The target is a fibronectin type-III domain-containing protein from Bacteroidota.

Target sequence: MVAPTPGSQTDDAVLLDWTDVDGAYSYRVQVSTKADFTSAIYTDKVYEYSEAIIQNLEQNKTHYWRALPLSKTGAEGRWSEIFTFVPVRQAEFPINPSQIYPDNGTGNHDRSVRIRWASVEDAISYHLVVTIDEDMLLYQVDLENVKSTSYLVEGLVLTYPYWWKVRTLNAAGYSEWSPVWIFQVKDEDE

Starting minibinder sequence: MTEEELLELYEKDKKKVMSMFWGRLYYFKQMKEKYKGDKKMMKKIKKDKKAFLEEMLRFLHKAQA

Co-folded model of the target and the binder:
């Protein structure tokens, strides 16, 4: 078994993992951006287990690697097959948005409320949830792919509290949810 | 009570109907505390609360239309 999956994308650091060889005391590992290993980035490092952590890799370029089992006396076995991977720096997960309006714990809101939050750098979109239930059992709004930093929620029930939260989507995925905020709709239409 | 009877009560005394709904929600809150850590009971409580919320919401949308 070999890790990373041959040809796969990895991060700035990679864990190389290969099948143990019976009788191996240690292993020599080579890593290169050339398949013939003439310009090895890592060469002749010796590892006691069938795994190695390699760091500071050149991004977006195919890397080649192989392992050589060694006996206790340093006798060399046979080089493994040549395997590949491509380091690709992953985008960082985003932060959750800061909520703006309605302010937490406020009341006397209209039956239509424009919910607002602060933008997050590099956000693709937001996921807004508005519920009539603090346990999130039933949603008034469950809307992904919100491109702006506000949303008009209509048809709210008089004399009732609502809970809301929002999260950010970027190239890496979703943030944690914001804190849950609460607001209450007014008792009567004017 | 029937939906028609509840609508008549709502028109007569909105605060009383809302208080009945909030009392029922408070009952679910107490049940959650009582059975905290009991996975089977918590699942039942959530199912029952969701059904109540759906009925309450449907009623309030109709009554406030």
């Amino acid at each position: 078994m070999v890790a990373p999956t041959p040809g796969s994308q990895t991060d700035d650091a990679v864990l190389l993992d290969w099948t143990d060889v019976d009788g191996a005391y240690s292993y020599r590992v080579q890593v290169s951006t050339k398949a013939d290993f003439t310009s090895a980035i890592y060469t002749d490092k010796v590892y006691e287990y069938s795994e190695a952590i390699i760091q500071n890799l050149e991004q977006n370029k195919t890397h080649y690697w192989r392992a050589l089992p060694l006996s206790k006396t340093g006798a060399e076995g046979r080089w493994s097959e040549i395997f590949t991977f491509v380091p690709v720096r992953q985008a960082e997960f985003p932060i959750n948005p800061s909520q703006i309006y309605p302010d937490n714990g406020t009341g006397n809101h209209d039956r239509s409320v424009r919910i607002r939050w602060a933008s997050v750098e590099d956000a693709i979109s937001y996921h807004l949830v508005v519920t009539i239930d603090e346990d999130m059992l039933l949603y008034q709004v469950d809307l992904e792919n919100v491109k702006s930093t506000s949303y008009l929620v209509e048809g709210l029930v008089l004399t009732y509290p609502y809970w809301w939260k929002v999260r950010t989507l970027n190239a890496a995925g979703y943030s944690e949810w914001s804190p849950v905020w609460i607001f209450q709709v007014k008792d009567e239409d004017e | 009570m029937t939906e028609e009877e509840l609508l008549e009560l709502y028109e007569k005394d909105k605060k009383k109907v809302m208080s009945m709904f909030w009392g029922r929600l408070y009952y679910f809150k107490q049940m959650k505390e009582k059975y905290k850590g009991d996975k089977k009971m918590m699942k039942k409580i959530k199912k029952d609360k969701k059904a109540f919320l759906e009925e309450m919401l449907r009623f309030l949308h109709k009554a406030q239309a």

All structures and effects on binding are computed predictions, untested by experiment.

## Trial 1

Lys49Ser + Leu53Arg comes out far behind the starting design, the initial template, in the prediction. The variant has no reliable pose. Serine cannot keep Lys49's salt bridges to target Asp133 and Asp135, and arginine brings charge where Leu53 packs against target Ile132; either could matter.

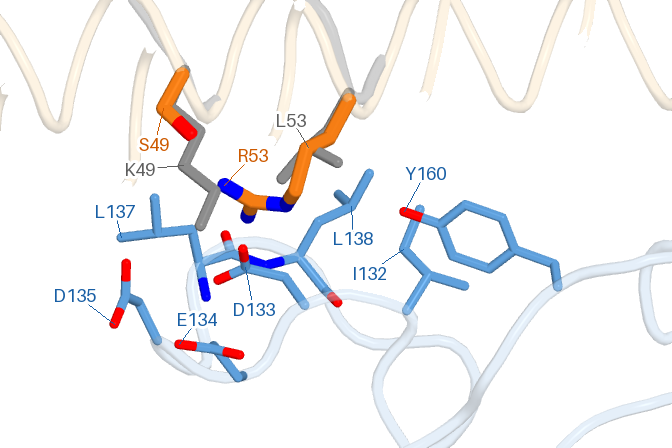
Leu53Arg and Lys49Ser overlaid on the template's pose near target Ile132, Asp133 and Asp135, with old side chains gray, new ones orange and target residues blue. The close-ups each come from a single predicted structure, whose polar contacts are dashed; the description keeps to bonds found in a majority of the models.

## Trial 2

Leu25Lys + Lys32Phe + Lys49Gln + Glu54Trp falls far behind in the prediction. No dependable complex emerges. The mutations remove the lysines paired with target Asp133 and Asp135 and alter residues resting on target Tyr160 and Leu138, so no single cause stands out.

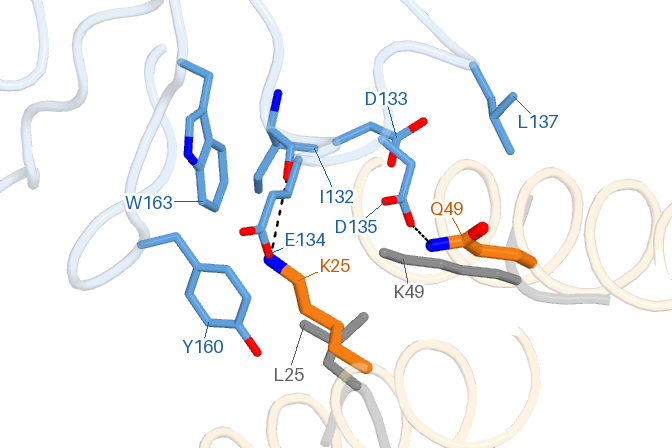
Lys49Gln and Leu25Lys near target Asp133, Asp135 and Tyr160.

## Trial 3

The prediction puts Lys46Arg + Leu57Ala far behind. The binder's placement becomes uncertain. Arginine preserves the charge beside target Leu137, whereas alanine removes most of the side chain covering target Ile132, making lost hydrophobic packing the likelier explanation.

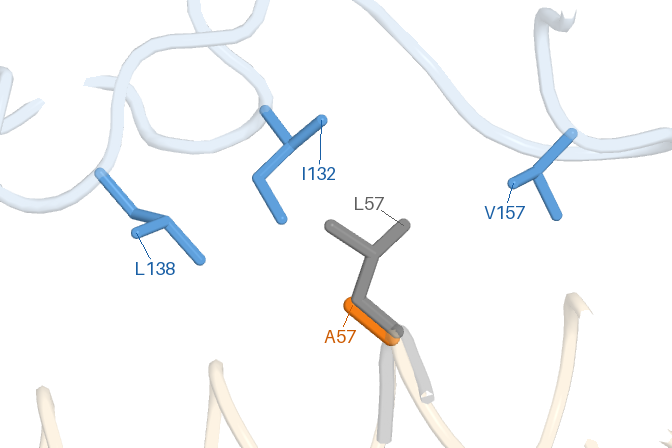
Leu57Ala near target Ile132, Leu138 and Val157.

## Trial 4

Met18Tyr + Lys50Arg + Leu53Phe + Leu57Phe comes out far behind in the prediction. Docking is again unresolved. Both replaced leucines sit against target Ile132, where rigid rings may crowd the interface, although the changes beside target Thr159 and Leu137 could contribute.

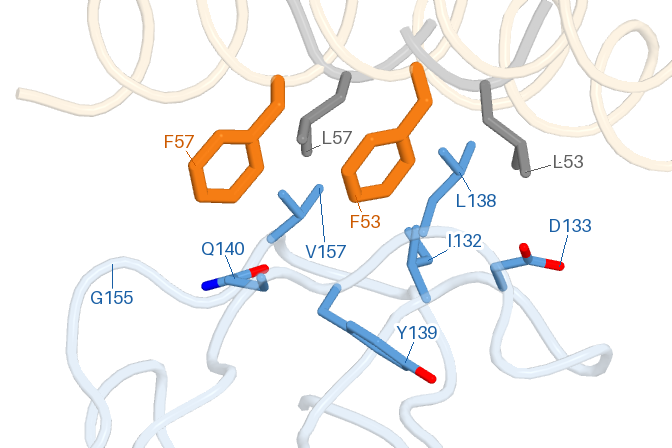
Leu53Phe and Leu57Phe near target Ile132, Asp133 and Leu138.

## Trial 5

With Lys50Arg + Leu53Met, the binder ends up behind in the prediction. Arg50 turns a faint contact with target Leu137 into a backbone hydrogen bond, and Met53 retains leucine's packing on target Ile132 and Asp133. These contacts do not explain the decline.

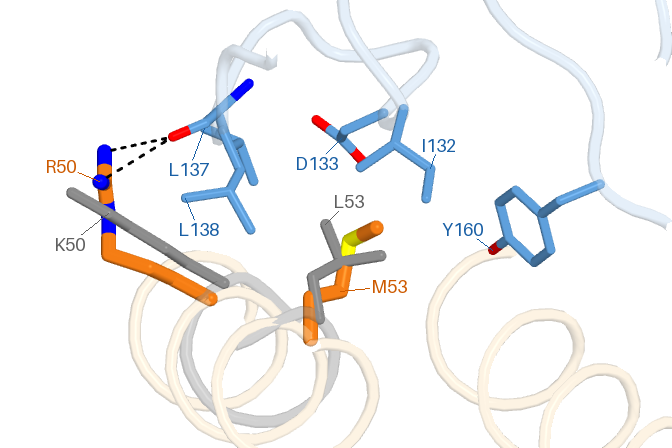
Leu53Met and Lys50Arg near target Ile132, Asp133 and Leu137.

## Trial 6

Gly23Lys + Lys32Leu comes out ahead in the prediction and becomes the template. Leu32 gives up a salt bridge to target Asp135 and only grazes it, while position 23 makes no lasting target contact before or after. The bridge appears dispensable. Replacing glycine may stabilize the second helix, but neither mutation is tested alone.

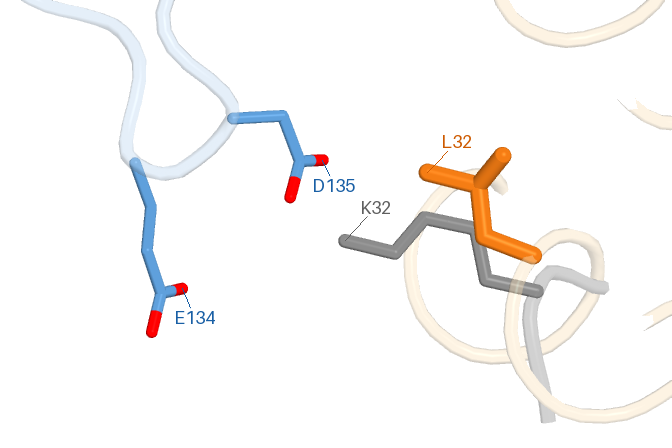
Lys32Leu near target Glu134 and Asp135.

## Trial 7

Lys46Tyr + Leu53Pro + Glu54Ala + Leu57His lands far behind in the prediction. His57 gains a hydrogen bond to target Tyr162, but Tyr46 leaves target Leu137 and Ala54 scarcely reaches target Leu138. Binder Lys49 also loses its salt bridge to target Asp133. Proline may distort the third helix, which carries all these residues.

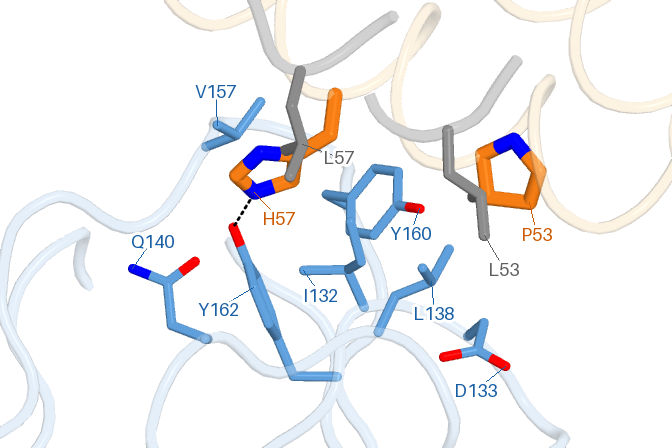
Leu57His and Leu53Pro near target Ile132, Asp133 and Tyr162.

## Trial 8

Trp22Tyr + Lys36Glu + Lys39Pro + Glu54Gln comes out about level in the prediction and is not retained. Tyr22 keeps tryptophan's packing on target Tyr160 and hydrogen-bonds to the backbone of target Thr159, which binder Met18 stops touching. These changes may offset each other. Gln54 still rests on target Leu138, and positions 36 and 39 make no steady contact.

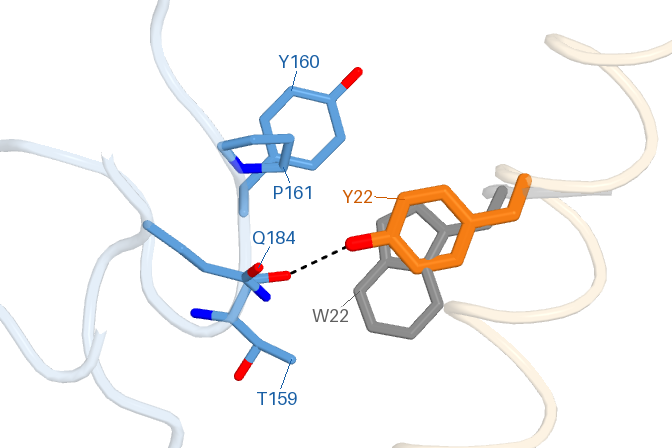
Trp22Tyr near target Thr159 and Tyr160.

## Trial 9

In the prediction, Leu53Tyr + Gln64Met trails far behind. It yields no trustworthy pose. Gln64 hydrogen-bonds to target Arg111 and the backbone of target Leu158, and methionine lacks its side-chain amide. Tyrosine also adds bulk against target Asp133.

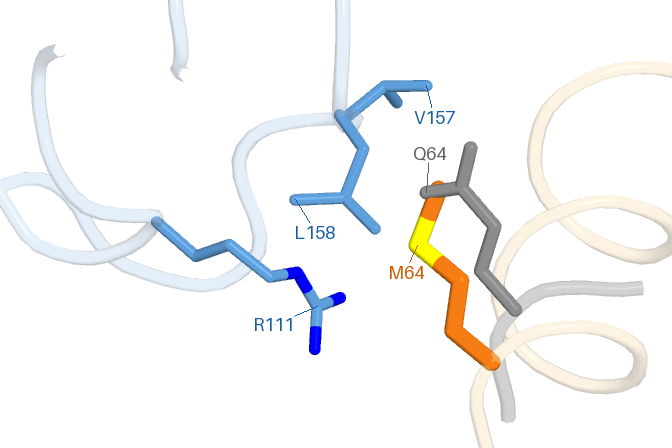
Gln64Met near target Arg111, Val157 and Leu158.

## Trial 10

Leu25Val + Lys49Glu comes out behind in the prediction. The shorter Val25 hardly reaches target Tyr160. Glu49 still lies against target Leu137 but replaces the salt bridges to target Asp133 and Asp135 with a like charge near Asp133. Binder Lys29 takes over those bridges, perhaps limiting the loss.

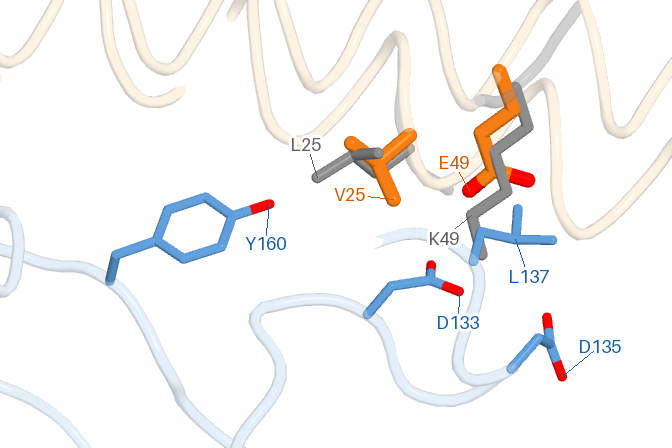
Lys49Glu and Leu25Val near target Asp133, Asp135 and Tyr160.

## Trial 11

Lys14Gly + Met18His + Leu32Met + Lys46Glu moves far ahead in the prediction and becomes the template. His18 keeps methionine's contact with target Thr159 and adds packing and a hydrogen bond to target Tyr160. Met32 sits more fully against target Asp135, Glu46 stays on target Leu137, and position 14 remains out of contact.

Elsewhere, binder Leu57 and Gln64 gain packing on target Val157, and binder Leu60 meets target Tyr160 as binder Leu25 leaves it. Histidine's polar ring plausibly helps, but the gain belongs to the whole set.

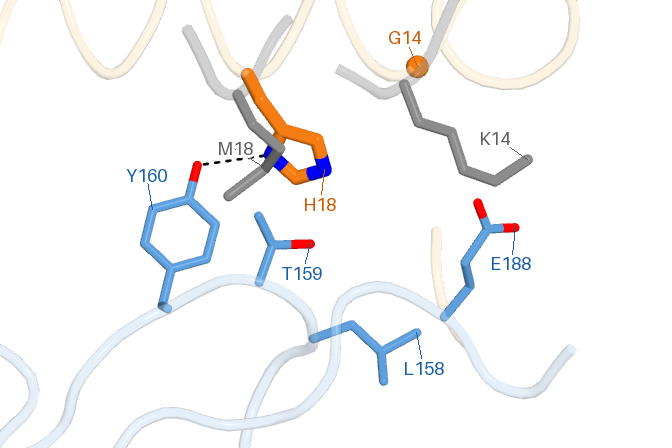
Met18His and Lys14Gly with target Thr159, Tyr160 and Glu188.

## Trial 12

The prediction places Lys16Ala + Trp22Phe ahead, and the variant becomes the template. Phe22 packs on target Thr159 as well as Tyr160, tryptophan's partner in the preceding template. Position 16 has no steady contact either way. Binder Tyr10 and His18 gain hydrogen bonds to target Glu188, while binder Glu54 loosens from target Leu138. The smaller ring may let the binder settle closer to Glu188.

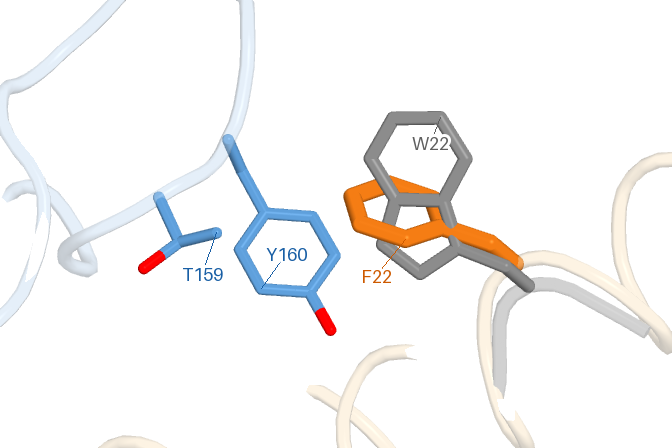
Trp22Phe near target Thr159 and Tyr160.

## Trial 13

Tyr10Asn + Met56Ile comes out far behind in the prediction. Asn10 loses tyrosine's packing and hydrogen bond to target Glu188, and Ile56 only brushes target Tyr160, where methionine packs. Both replacements may lack the necessary reach. Binder His18 also loses its bond to Glu188, and binder Leu57 and His61 leave target Val157.

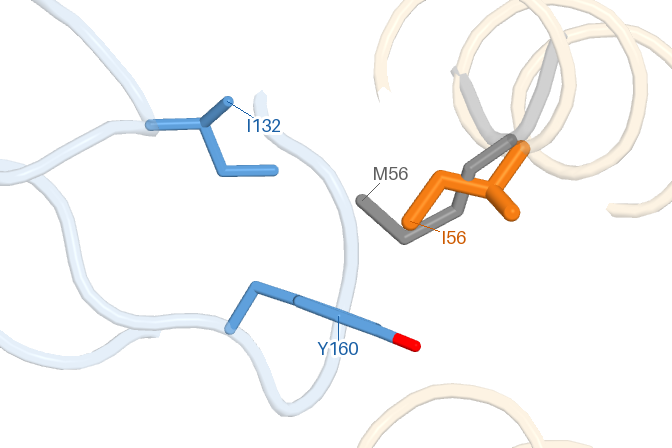
Met56Ile near target Ile132 and Tyr160.

## Trial 14

Phe21Asn + Gln64Met drops far behind in the prediction. The model finds no convincing pose. Phe21 only skims target Tyr160, so losing Gln64's amide beside target Leu158 is the more apparent cause, although asparagine could also weaken the binder's own packing.

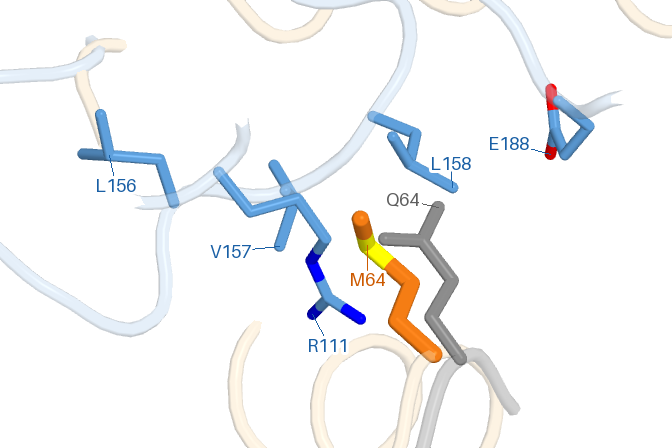
Gln64Met overlaid on the template's pose near target Arg111 and Leu158.

## Trial 15

For Phe22Ala + Leu53Phe, the prediction comes out far behind the template. Ala22 loses the ring's contacts with target Thr159 and Tyr160, and the hydrogen bonds from binder Tyr10 and His18 to target Glu188 disappear. Phe53 adds target Ile132 to leucine's contacts, yet this apparently fails to compensate.

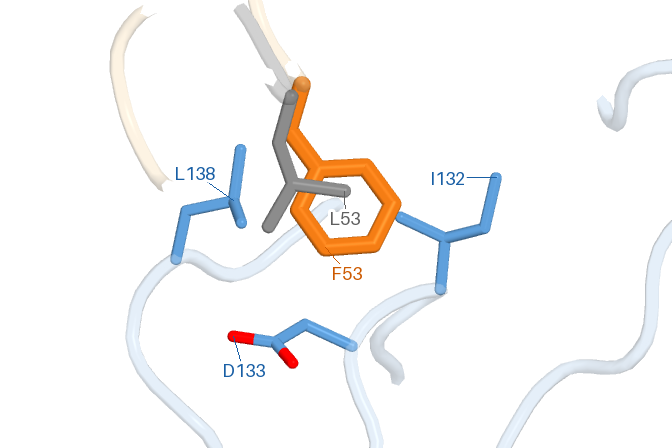
Leu53Phe near target Ile132, Asp133 and Leu138.

## Trial 16

Lys29Val + Glu54Lys + Leu60Trp + Gln64Met finishes far behind in the prediction. Its binding geometry is uncertain. Positions 29 and 54 have little or no target contact in the template, so likelier causes are the missing Gln64 amide and tryptophan's bulk where Leu60 meets target Val157 and Tyr160.

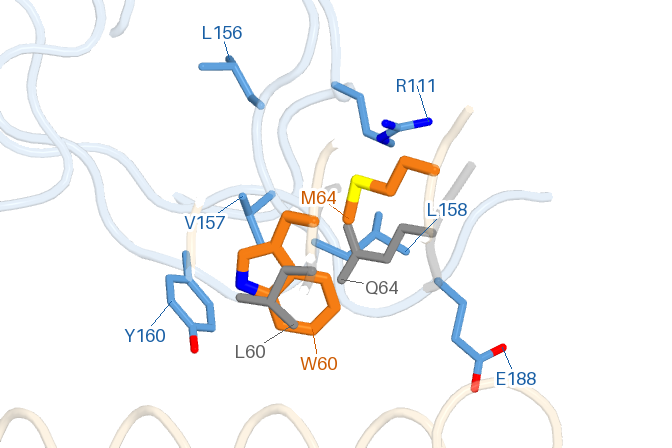
Gln64Met and Leu60Trp near target Arg111, Val157, Leu158 and Tyr160.

## Trial 17

Phe21Met + Gln64Asn comes out far behind in the prediction. Met21 grazes target Tyr160 as phenylalanine does. Asn64 retains an amide but loses the hydrogen bonds to target Arg111 and Leu158, suggesting that glutamine's length matters too. The binder's bonds to target Glu188 also vanish.

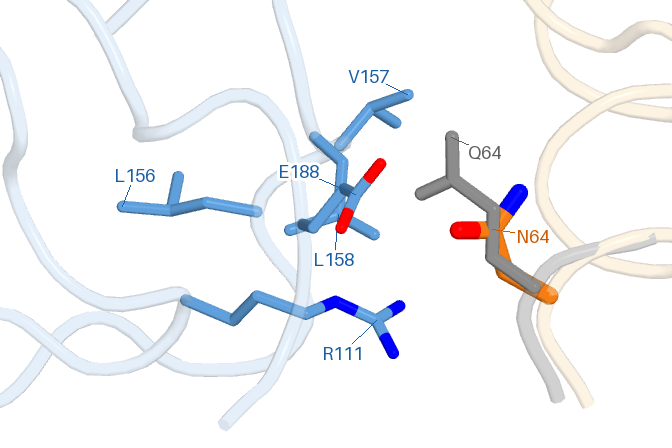
Gln64Asn near target Arg111, Val157 and Leu158.

## Final design and target preferences

The best design comes from trial 12 and is far ahead of the start in the prediction, with a confidently modeled interface. It carries Lys14Gly + Lys16Ala + Met18His + Trp22Phe + Gly23Lys + Lys32Met + Lys46Glu.

Final sequence: MTEEELLELYEKDGKAVHSMFFKRLYYFKQMMEKYKGDKKMMKKIEKDKKAFLEEMLRFLHKAQA

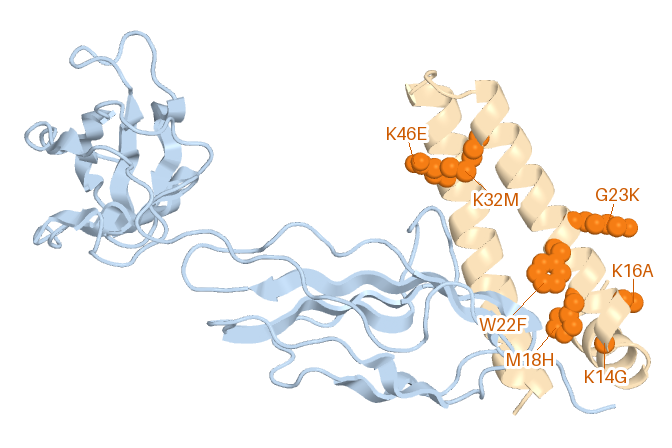
The final complex, with the target pale blue, the binder pale orange and side chains differing from the start as orange spheres.

Because mutations come in groups, preferences at individual positions are inferences. The predictions favor a hydrophobic center of binder Leu53, Met56, Leu57 and Leu60 over target Ile132, Leu138, Val157 and Tyr160. Beside it, they favor an aromatic ring at binder position 22, preferably phenylalanine, against target Thr159 and Tyr160.

Around this center, they favor polar groups with sufficient reach: binder Tyr10 and His18 for target Glu188, with His18 also bonding to Tyr160, and binder Gln64 for target Arg111 and Leu158. Binder Lys49 supplies positive charge for target Asp133 and Asp135, whereas positions 32 and 46 need not be positive.

The predictions argue against bulky rings, charge or proline in place of the central leucines, removing the positive charge at binder position 49, shrinking positions 10, 22 or 57, and replacing Gln64 with methionine or asparagine.